# Nanobody edits against Cuneatibacter caecimuris aspartate dehydrogenase

The surface covered by this nanobody (VHH) consisted of β-strands, a neighboring helix and the loop between them, with hydrophobic side chains set among charged ones. It belongs to aspartate dehydrogenase from Cuneatibacter caecimuris, of which the sequence below may be a single domain.

Target: MFGRRRKDQLKYDPAIQTPVLMISICTGEKTLGFRNKQTGETEQVACIRKDEELKELCRKFGIREEAIKKEW

Starting nanobody: QVQLVESGGGLVQVGGSLRLSCVVSGSNFEYATIGWYRQAPGKRREMVADITFLGSTEYAGSVKGRFTISRDNAKKTSYLQMNNVKPEDTGVYYCMLKLGDGYWGQGTQVTVSS

A model of the two together, with the target as the first chain:
């Protein structure tokens, strides 16, 4: 069965994606992404400067904060 | 493919005002941080202002109180309102999408004349 192609909609599917937080050592800037468990490809989702921004994204997308993998 | 297009640049008199726009396509704009940078002739590109997806802003000290950054997520657009402009504000203004490695526009020229 064919699903329709999503356009400009950002979705988090915990069955097939792992949330990752990638941190620049030099600048401290963070990018939240959704990594596909099968392919390893990461969709870049958000720039995070403050903890309140991460908490809002977790609430919005239904992400458990403890499930986020940190990669630096 | 991510594209950023700046517009609204031009000639402005000292003490005047100008509004720049940056339209973003092909990206996850809603949760990125949008920055404005400028480069004057013979100088390095410098940060002017940025705004997070929650609306938190930061400004370079040289523009604080004179420039205002904003964003409209429905239009995937950031604005830089430049008030009380000075000769040192002359330069090419770039928007940048802060997501991953970052994405740059091609810039719009602002020239402040006396």
């Amino acid at each position: 069965m064919f699903g329709r192609r999503r356009k400009d909609q950002l979705k988090y599917d915990p069955a097939i994606q792992t949330p990752v937080l990638m941190i620049s050592i030099c600048t401290g800037e963070k990018t939240l992404g959704f990594r596909n468990k099968q392919t390893g490809e990461t969709e870049q989702v958000a720039c995070i400067r403050k903890d309140e921004e991460l908490k809002e994204l977790c609430r919005k997308f239904g992400i458990r904060e403890e499930a986020i993998k940190k990669e630096w | 493919q991510v594209q950023l297009v700046e517009s609204g640049g031009g000639l402005v008199q000292v003490g005047g005002s100008l509004r720049l726009s940056c339209v973003v396509s092909g990206s996850n704009f809603e949760y990125a941080t949008i920055g404005w940078y400028r480069q004057a002739p013979g100088k390095r590109r410098e940060m002017v202002a940025d705004i997070t997806f929650l609306g938190s802003t930061e400004y370079a000290g040289s523009v604080k109180g004179r420039f205002t950054i904003s964003r409209d997520n429905a239009k995937k657009t950031s604005y830089l309102q430049m008030n009380n402009v000075k000769p040192e504000d002359t330069g090419v203004y770039y928007c940048m999408l802060k997501l991953g490695d970052g994405y740059w526009g091609q810039g719009t020229q602002v020239t402040v004349s006396s």

Residues are numbered sequentially along each chain, not by an antibody scheme. All structures and outcomes here were computed, and none was measured in a lab. Each mutant was made from, and compared with, the reference: the best design up to that point, initially the starting nanobody. Edits always refer to the nanobody.

## 1. K98P

K98P was predicted to bind much more weakly. In CDR3, K98 had formed a salt bridge with target E29, despite lying near the like-charged R49. Proline touched target C47 but gave up the bridge, and the backbone hydrogen bonds from nanobody Y31 to target C47 and from G100 to target T31 disappeared. Both the missing charge and proline's rigid backbone may have contributed.

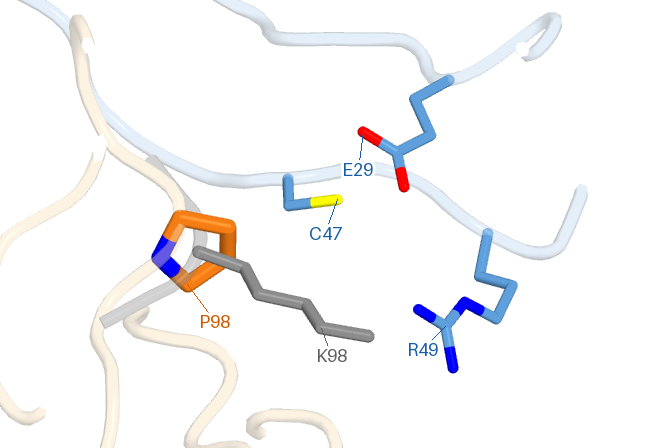
K98P, with the old side chain in gray, the new one in orange, and target residues E29, C47 and R49 in blue. Throughout, dashed lines are the polar contacts of just the one model drawn; the discussion ignores those that don't recur across predictions.

## 2. L54W

L54W came out far behind in the prediction. The CDR2 leucine had rested against target E52 and E53, at the start of the helix. Tryptophan could not be placed reliably, perhaps because its double ring was too bulky there.

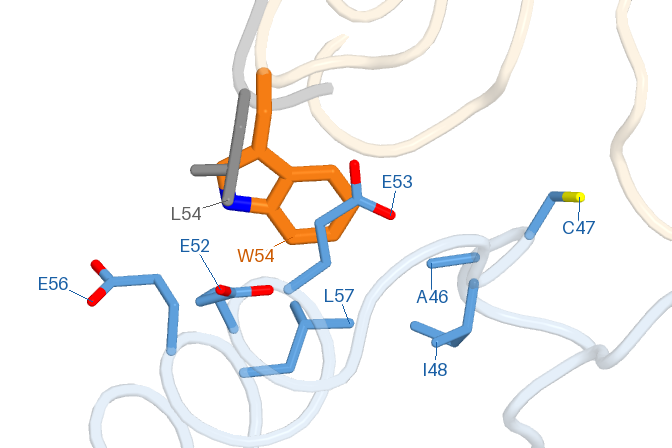
L54W, shown with target I48, E52, E53, E56 and L57.

## 3. T33H + F53Y + K98V

The calculation strongly disfavored T33H + F53Y + K98V. In the reference, T33 met target C47, F53 lay against target E53 and L57, and K98 paired with target E29. The mutant had no dependable docked structure. Valine could not have kept the salt bridge, but the loss could not be assigned to one edit.

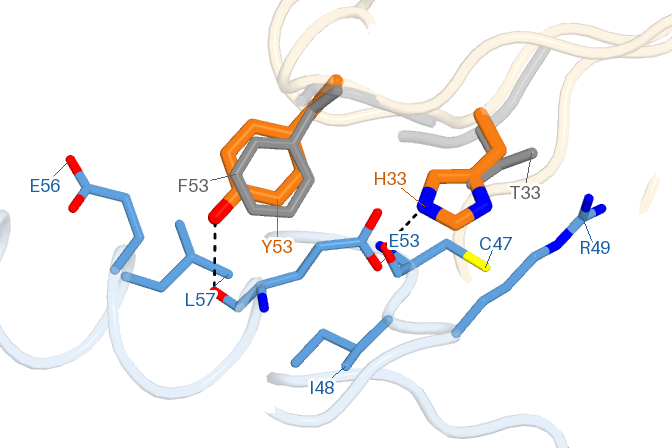
F53Y and T33H, shown with target C47, R49, E53 and L57.

## 4. E30G + T33I + L54F

E30G + T33I + L54F was expected to be a stronger binder, and it became the reference. In CDR1, E30 had lacked a stable contact, while glycine grazed target L10 and V45. Isoleucine kept threonine's contact with target C47 using a wholly nonpolar side chain. F54 reached target I48, E53, E56 and L57, a more hydrophobic patch than leucine had covered.

The nanobody also shifted, bringing its E58 against target R49 and losing the hydrogen bond from its N28 to the backbone of target Q44. This mutant alone could not show which edit mattered most.

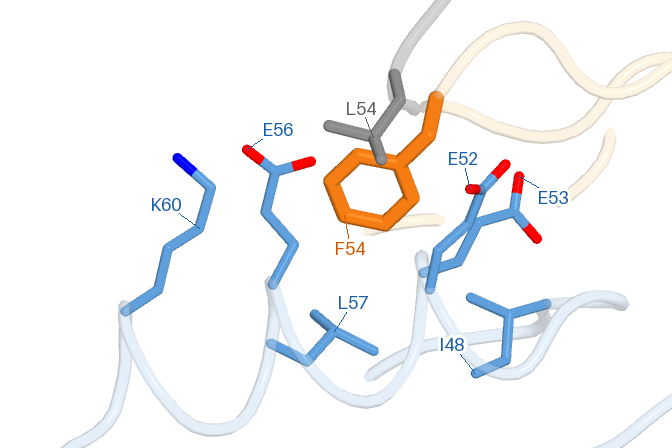
L54F, shown with target I48, E53, E56 and L57.

## 5. G30K

G30K came out ahead in the prediction and was carried forward, so the reference now held K30, I33 and F54. Glycine had only brushed target L10 and V45, and lysine found no lasting partner. The contacts did not explain the gain.

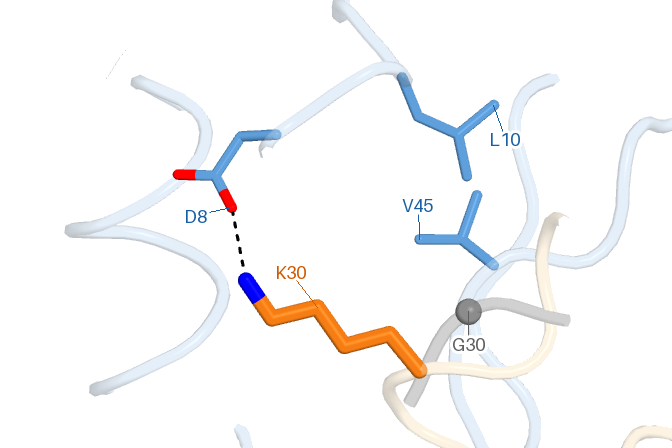
G30K, shown with target D8, L10 and V45.

## 6. L99S

With L99S, the nanobody was predicted to bind far more weakly. The CDR3 leucine had lain across target Q44, V45 and A46, whereas serine kept only a faint contact with Q44. A small polar side chain probably left this stretch of strand poorly covered.

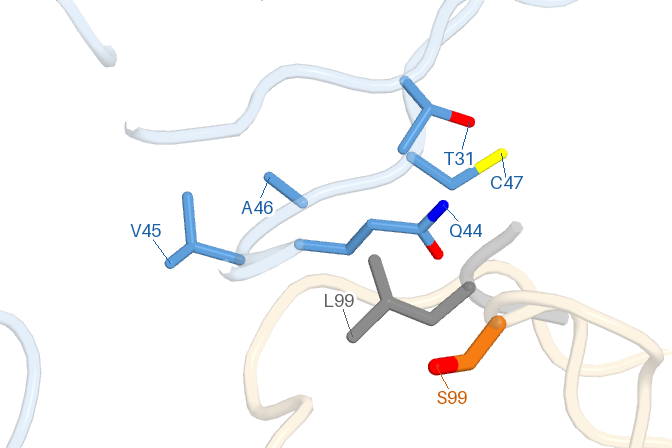
L99S, shown with target Q44, V45 and A46.

## 7. F54L

F54L left predicted binding about the same, and F54 was kept. Leucine still met target E53 and E56 but lost I48 and L57, while nanobody F53 picked up I48. That neighbor may have compensated, and the aromatic ring at position 54 seemed dispensable in this background.

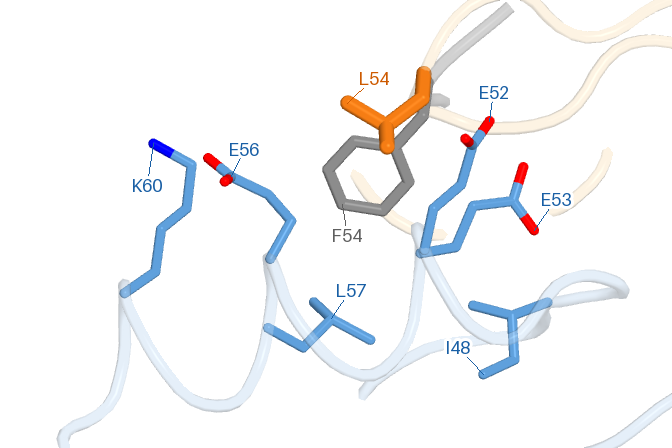
F54L, shown with target I48, E53, E56 and L57.

## 8. I33H

I33H was heavily disfavored by the calculation. In the current reference, I33 sat against both E29 and C47 of the target. With histidine, the binding arrangement was uncertain. A flat, polar ring may have been a poor fit for the space that isoleucine filled.

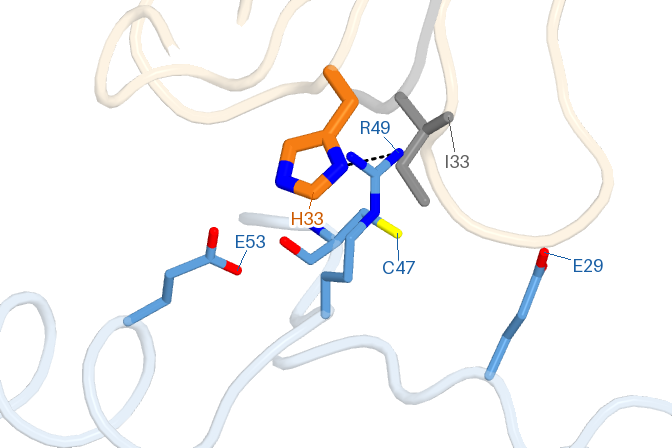
I33H, shown with target E29, C47 and R49.

## 9. I33T + E58D + K98P

I33T + E58D + K98P was expected to be a much weaker binder. The edits replaced the isoleucine against target E29 and C47, shortened the acid beside target R49, and removed the lysine paired with E29. No reliable complex emerged. K98P had already hurt on its own in the starting nanobody, making it a plausible contributor.

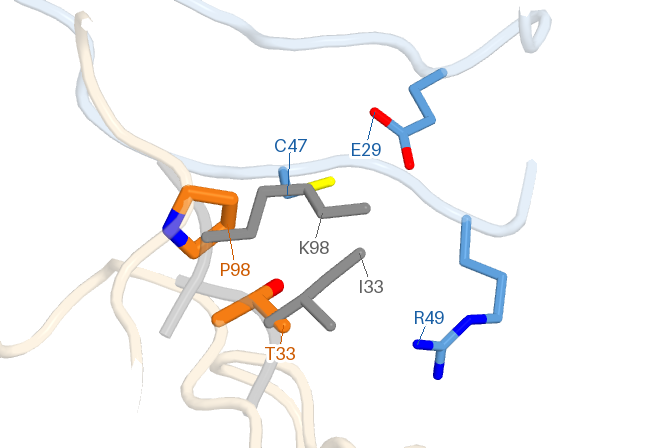
I33T and K98P, shown with target E29, C47 and R49.

## 10. I33V + F54S + D101L

In the prediction, I33V + F54S + D101L fell far behind. Valine kept target C47 but not E29. Serine hydrogen-bonded to target E53 while giving up I48, E56 and L57. D101 had skimmed target Q44, and leucine there made no consistent contact. Reduced packing at positions 33 and 54 was a likely cause, though their shares could not be separated.

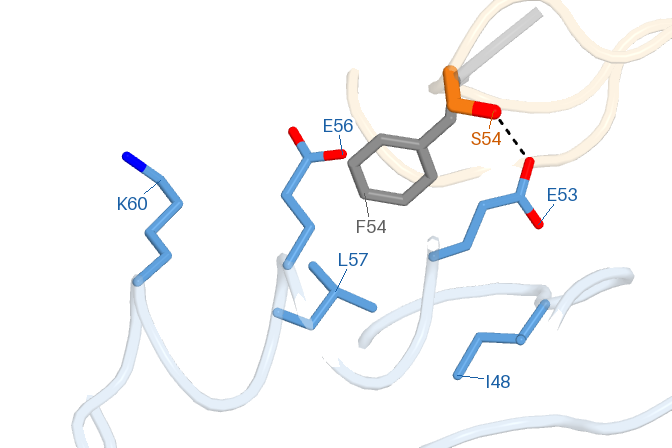
F54S, shown with target I48, E53, E56 and L57.

## 11. G100K

G100K was predicted to bind more weakly. The CDR3 glycine had lightly touched target T31 and Q44. Lysine lay against target M22 and T31 and made backbone hydrogen bonds to T31 and Q44, and nanobody D101 also bonded to Q44. However, nanobody L99 lost target V45. The added contacts did not account for the decline, which might have reflected a less favorable loop shape without glycine.

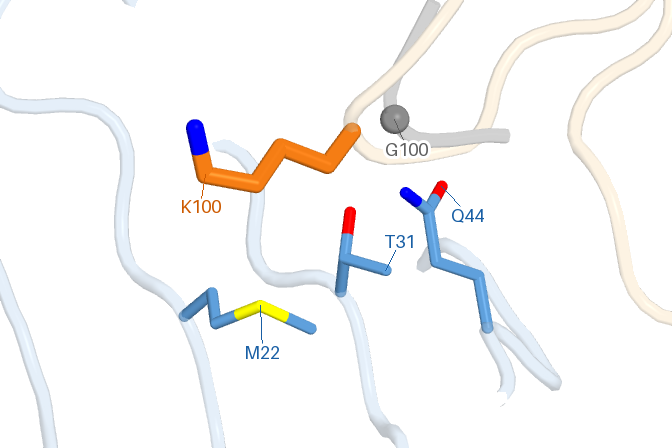
G100K, shown with target M22, T31 and Q44.

## 12. Y31N

The calculation disfavored Y31N by a wide margin. This CDR1 tyrosine had linked strand and helix, contacting target A46, L57, K60 and F61 while its backbone hydrogen-bonded to that of C47. The asparagine mutant could not be docked with confidence. Its short, polar side chain presumably could not fill this largely hydrophobic site.

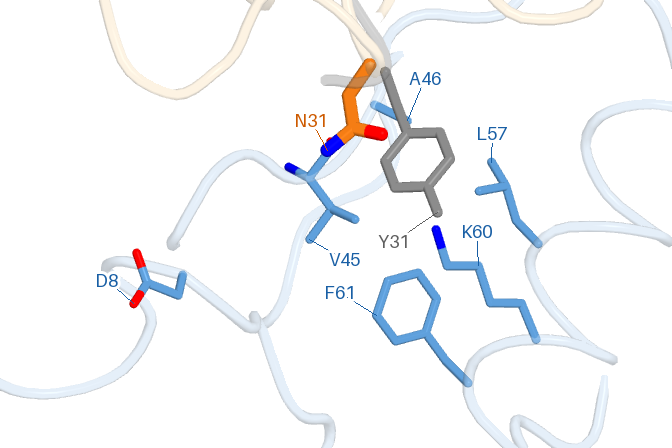
Y31N, shown with target A46, L57, K60 and F61.

## 13. I33V

I33V was expected to be a far weaker binder. Valine, just one carbon smaller, still touched target C47 but no longer reached E29, and nanobody F54 lost target I48. Being nonpolar was apparently not enough at position 33, where isoleucine's length also seemed to matter. This edit could have explained much of the loss in mutant 10.

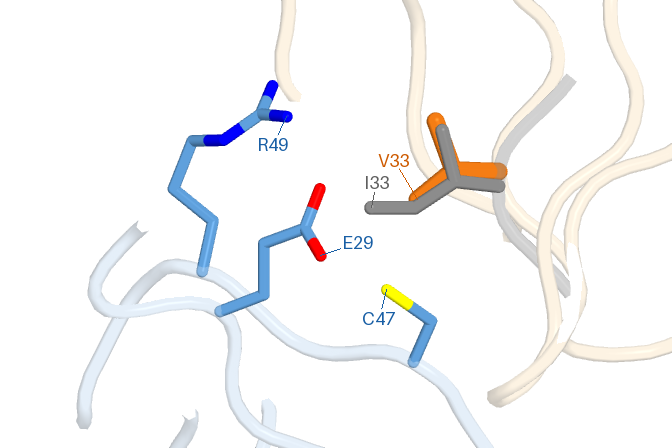
I33V, shown with target E29, C47 and R49.

## 14. K30L + I33T + F54L

K30L + I33T + F54L came out a long way behind in the prediction. Neither lysine nor leucine at position 30 held a target contact. T33 only grazed target C47 and R49, and L54 moved to target E52 and E53. Nanobody Y31 lost target A46 and its backbone bond to C47. Since F54L alone had changed little, I33T was a reasonable suspect, although K30L or the combination could not be excluded.

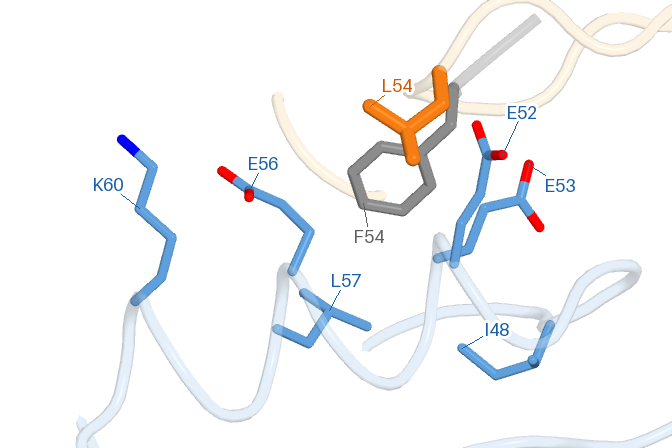
F54L, shown with target I48, E52, E53, E56 and L57.

## 15. S56T + G100L + D101N

S56T + G100L + D101N was disfavored by the calculation. In CDR2, S56 had brushed target R49, K50 and E53, while threonine pressed against R49 and K50 and hydrogen-bonded to E53. L100 met target Q44 but lacked glycine's slight contact with T31, and N101 lost its touch on Q44. Nanobody K98 also came near the like-charged target R49. As in mutant 11, replacing G100 may have been costly, but that edit was not isolated here.

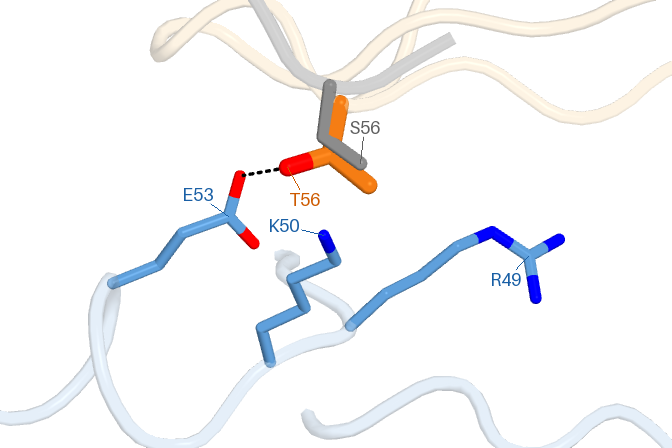
S56T, shown with target R49, K50 and E53.

## 16. S56Y

S56Y made essentially no difference to predicted binding, and serine was kept. Tyrosine lay against target K50 and E53, which serine had only skimmed. Covering these charged, probably exposed side chains seemed to offer little.

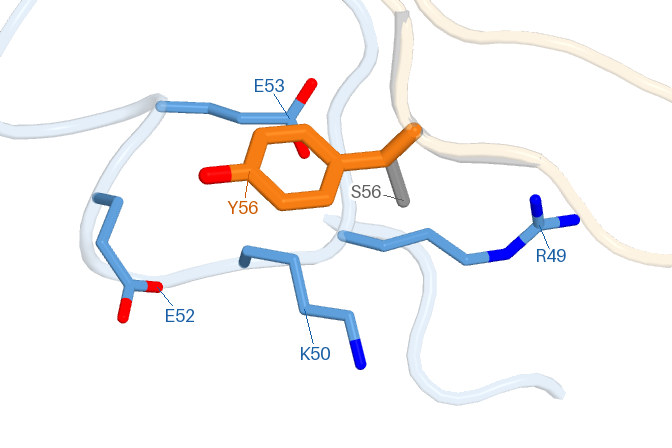
S56Y, shown with target R49, K50 and E53.

## Final design and what the predictions favor

The best design was mutant 5, which differed from the start by E30K + T33I + L54F. It was predicted to bind more tightly than the starting nanobody, with moderate confidence in the modelled interface.

Final nanobody: QVQLVESGGGLVQVGGSLRLSCVVSGSNFKYAIIGWYRQAPGKRREMVADITFFGSTEYAGSVKGRFTISRDNAKKTSYLQMNNVKPEDTGVYYCMLKLGDGYWGQGTQVTVSS

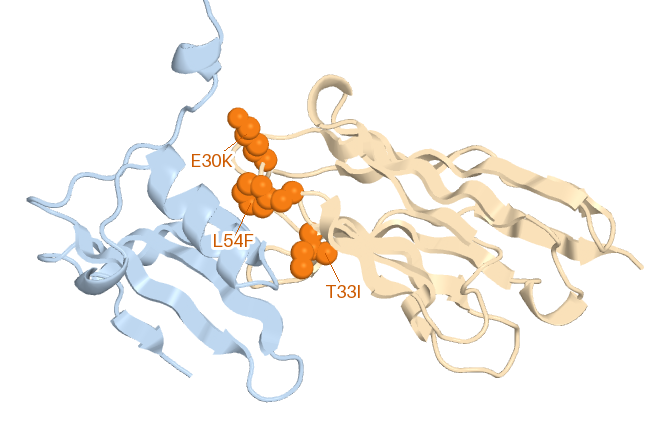
The final complex, with the target in pale blue, the nanobody in pale orange, and side chains that differ from the start as orange spheres.

The predictions favored well-fitted hydrophobic side chains at the center of the interface: tyrosine at nanobody position 31 against target A46, L57, K60 and F61, isoleucine at 33 against E29 and C47, and leucine at 99 along Q44 to A46. Either phenylalanine or leucine suited position 54, beside the helix.

Around this core, they favored keeping K98 paired with target E29. The final model also held a salt bridge from nanobody D50 to target R49 and a hydrogen bond from T52 to target E53, neither tested by an edit. Lysine was preferred to glycine at position 30, for no evident structural reason.

The predictions argued against shrinking positions 31, 33 or 99 and against histidine at 33, tryptophan at 54, proline at 98 or replacing G100. Extra contacts at the edges, around positions 56 and 100, brought no predicted gain.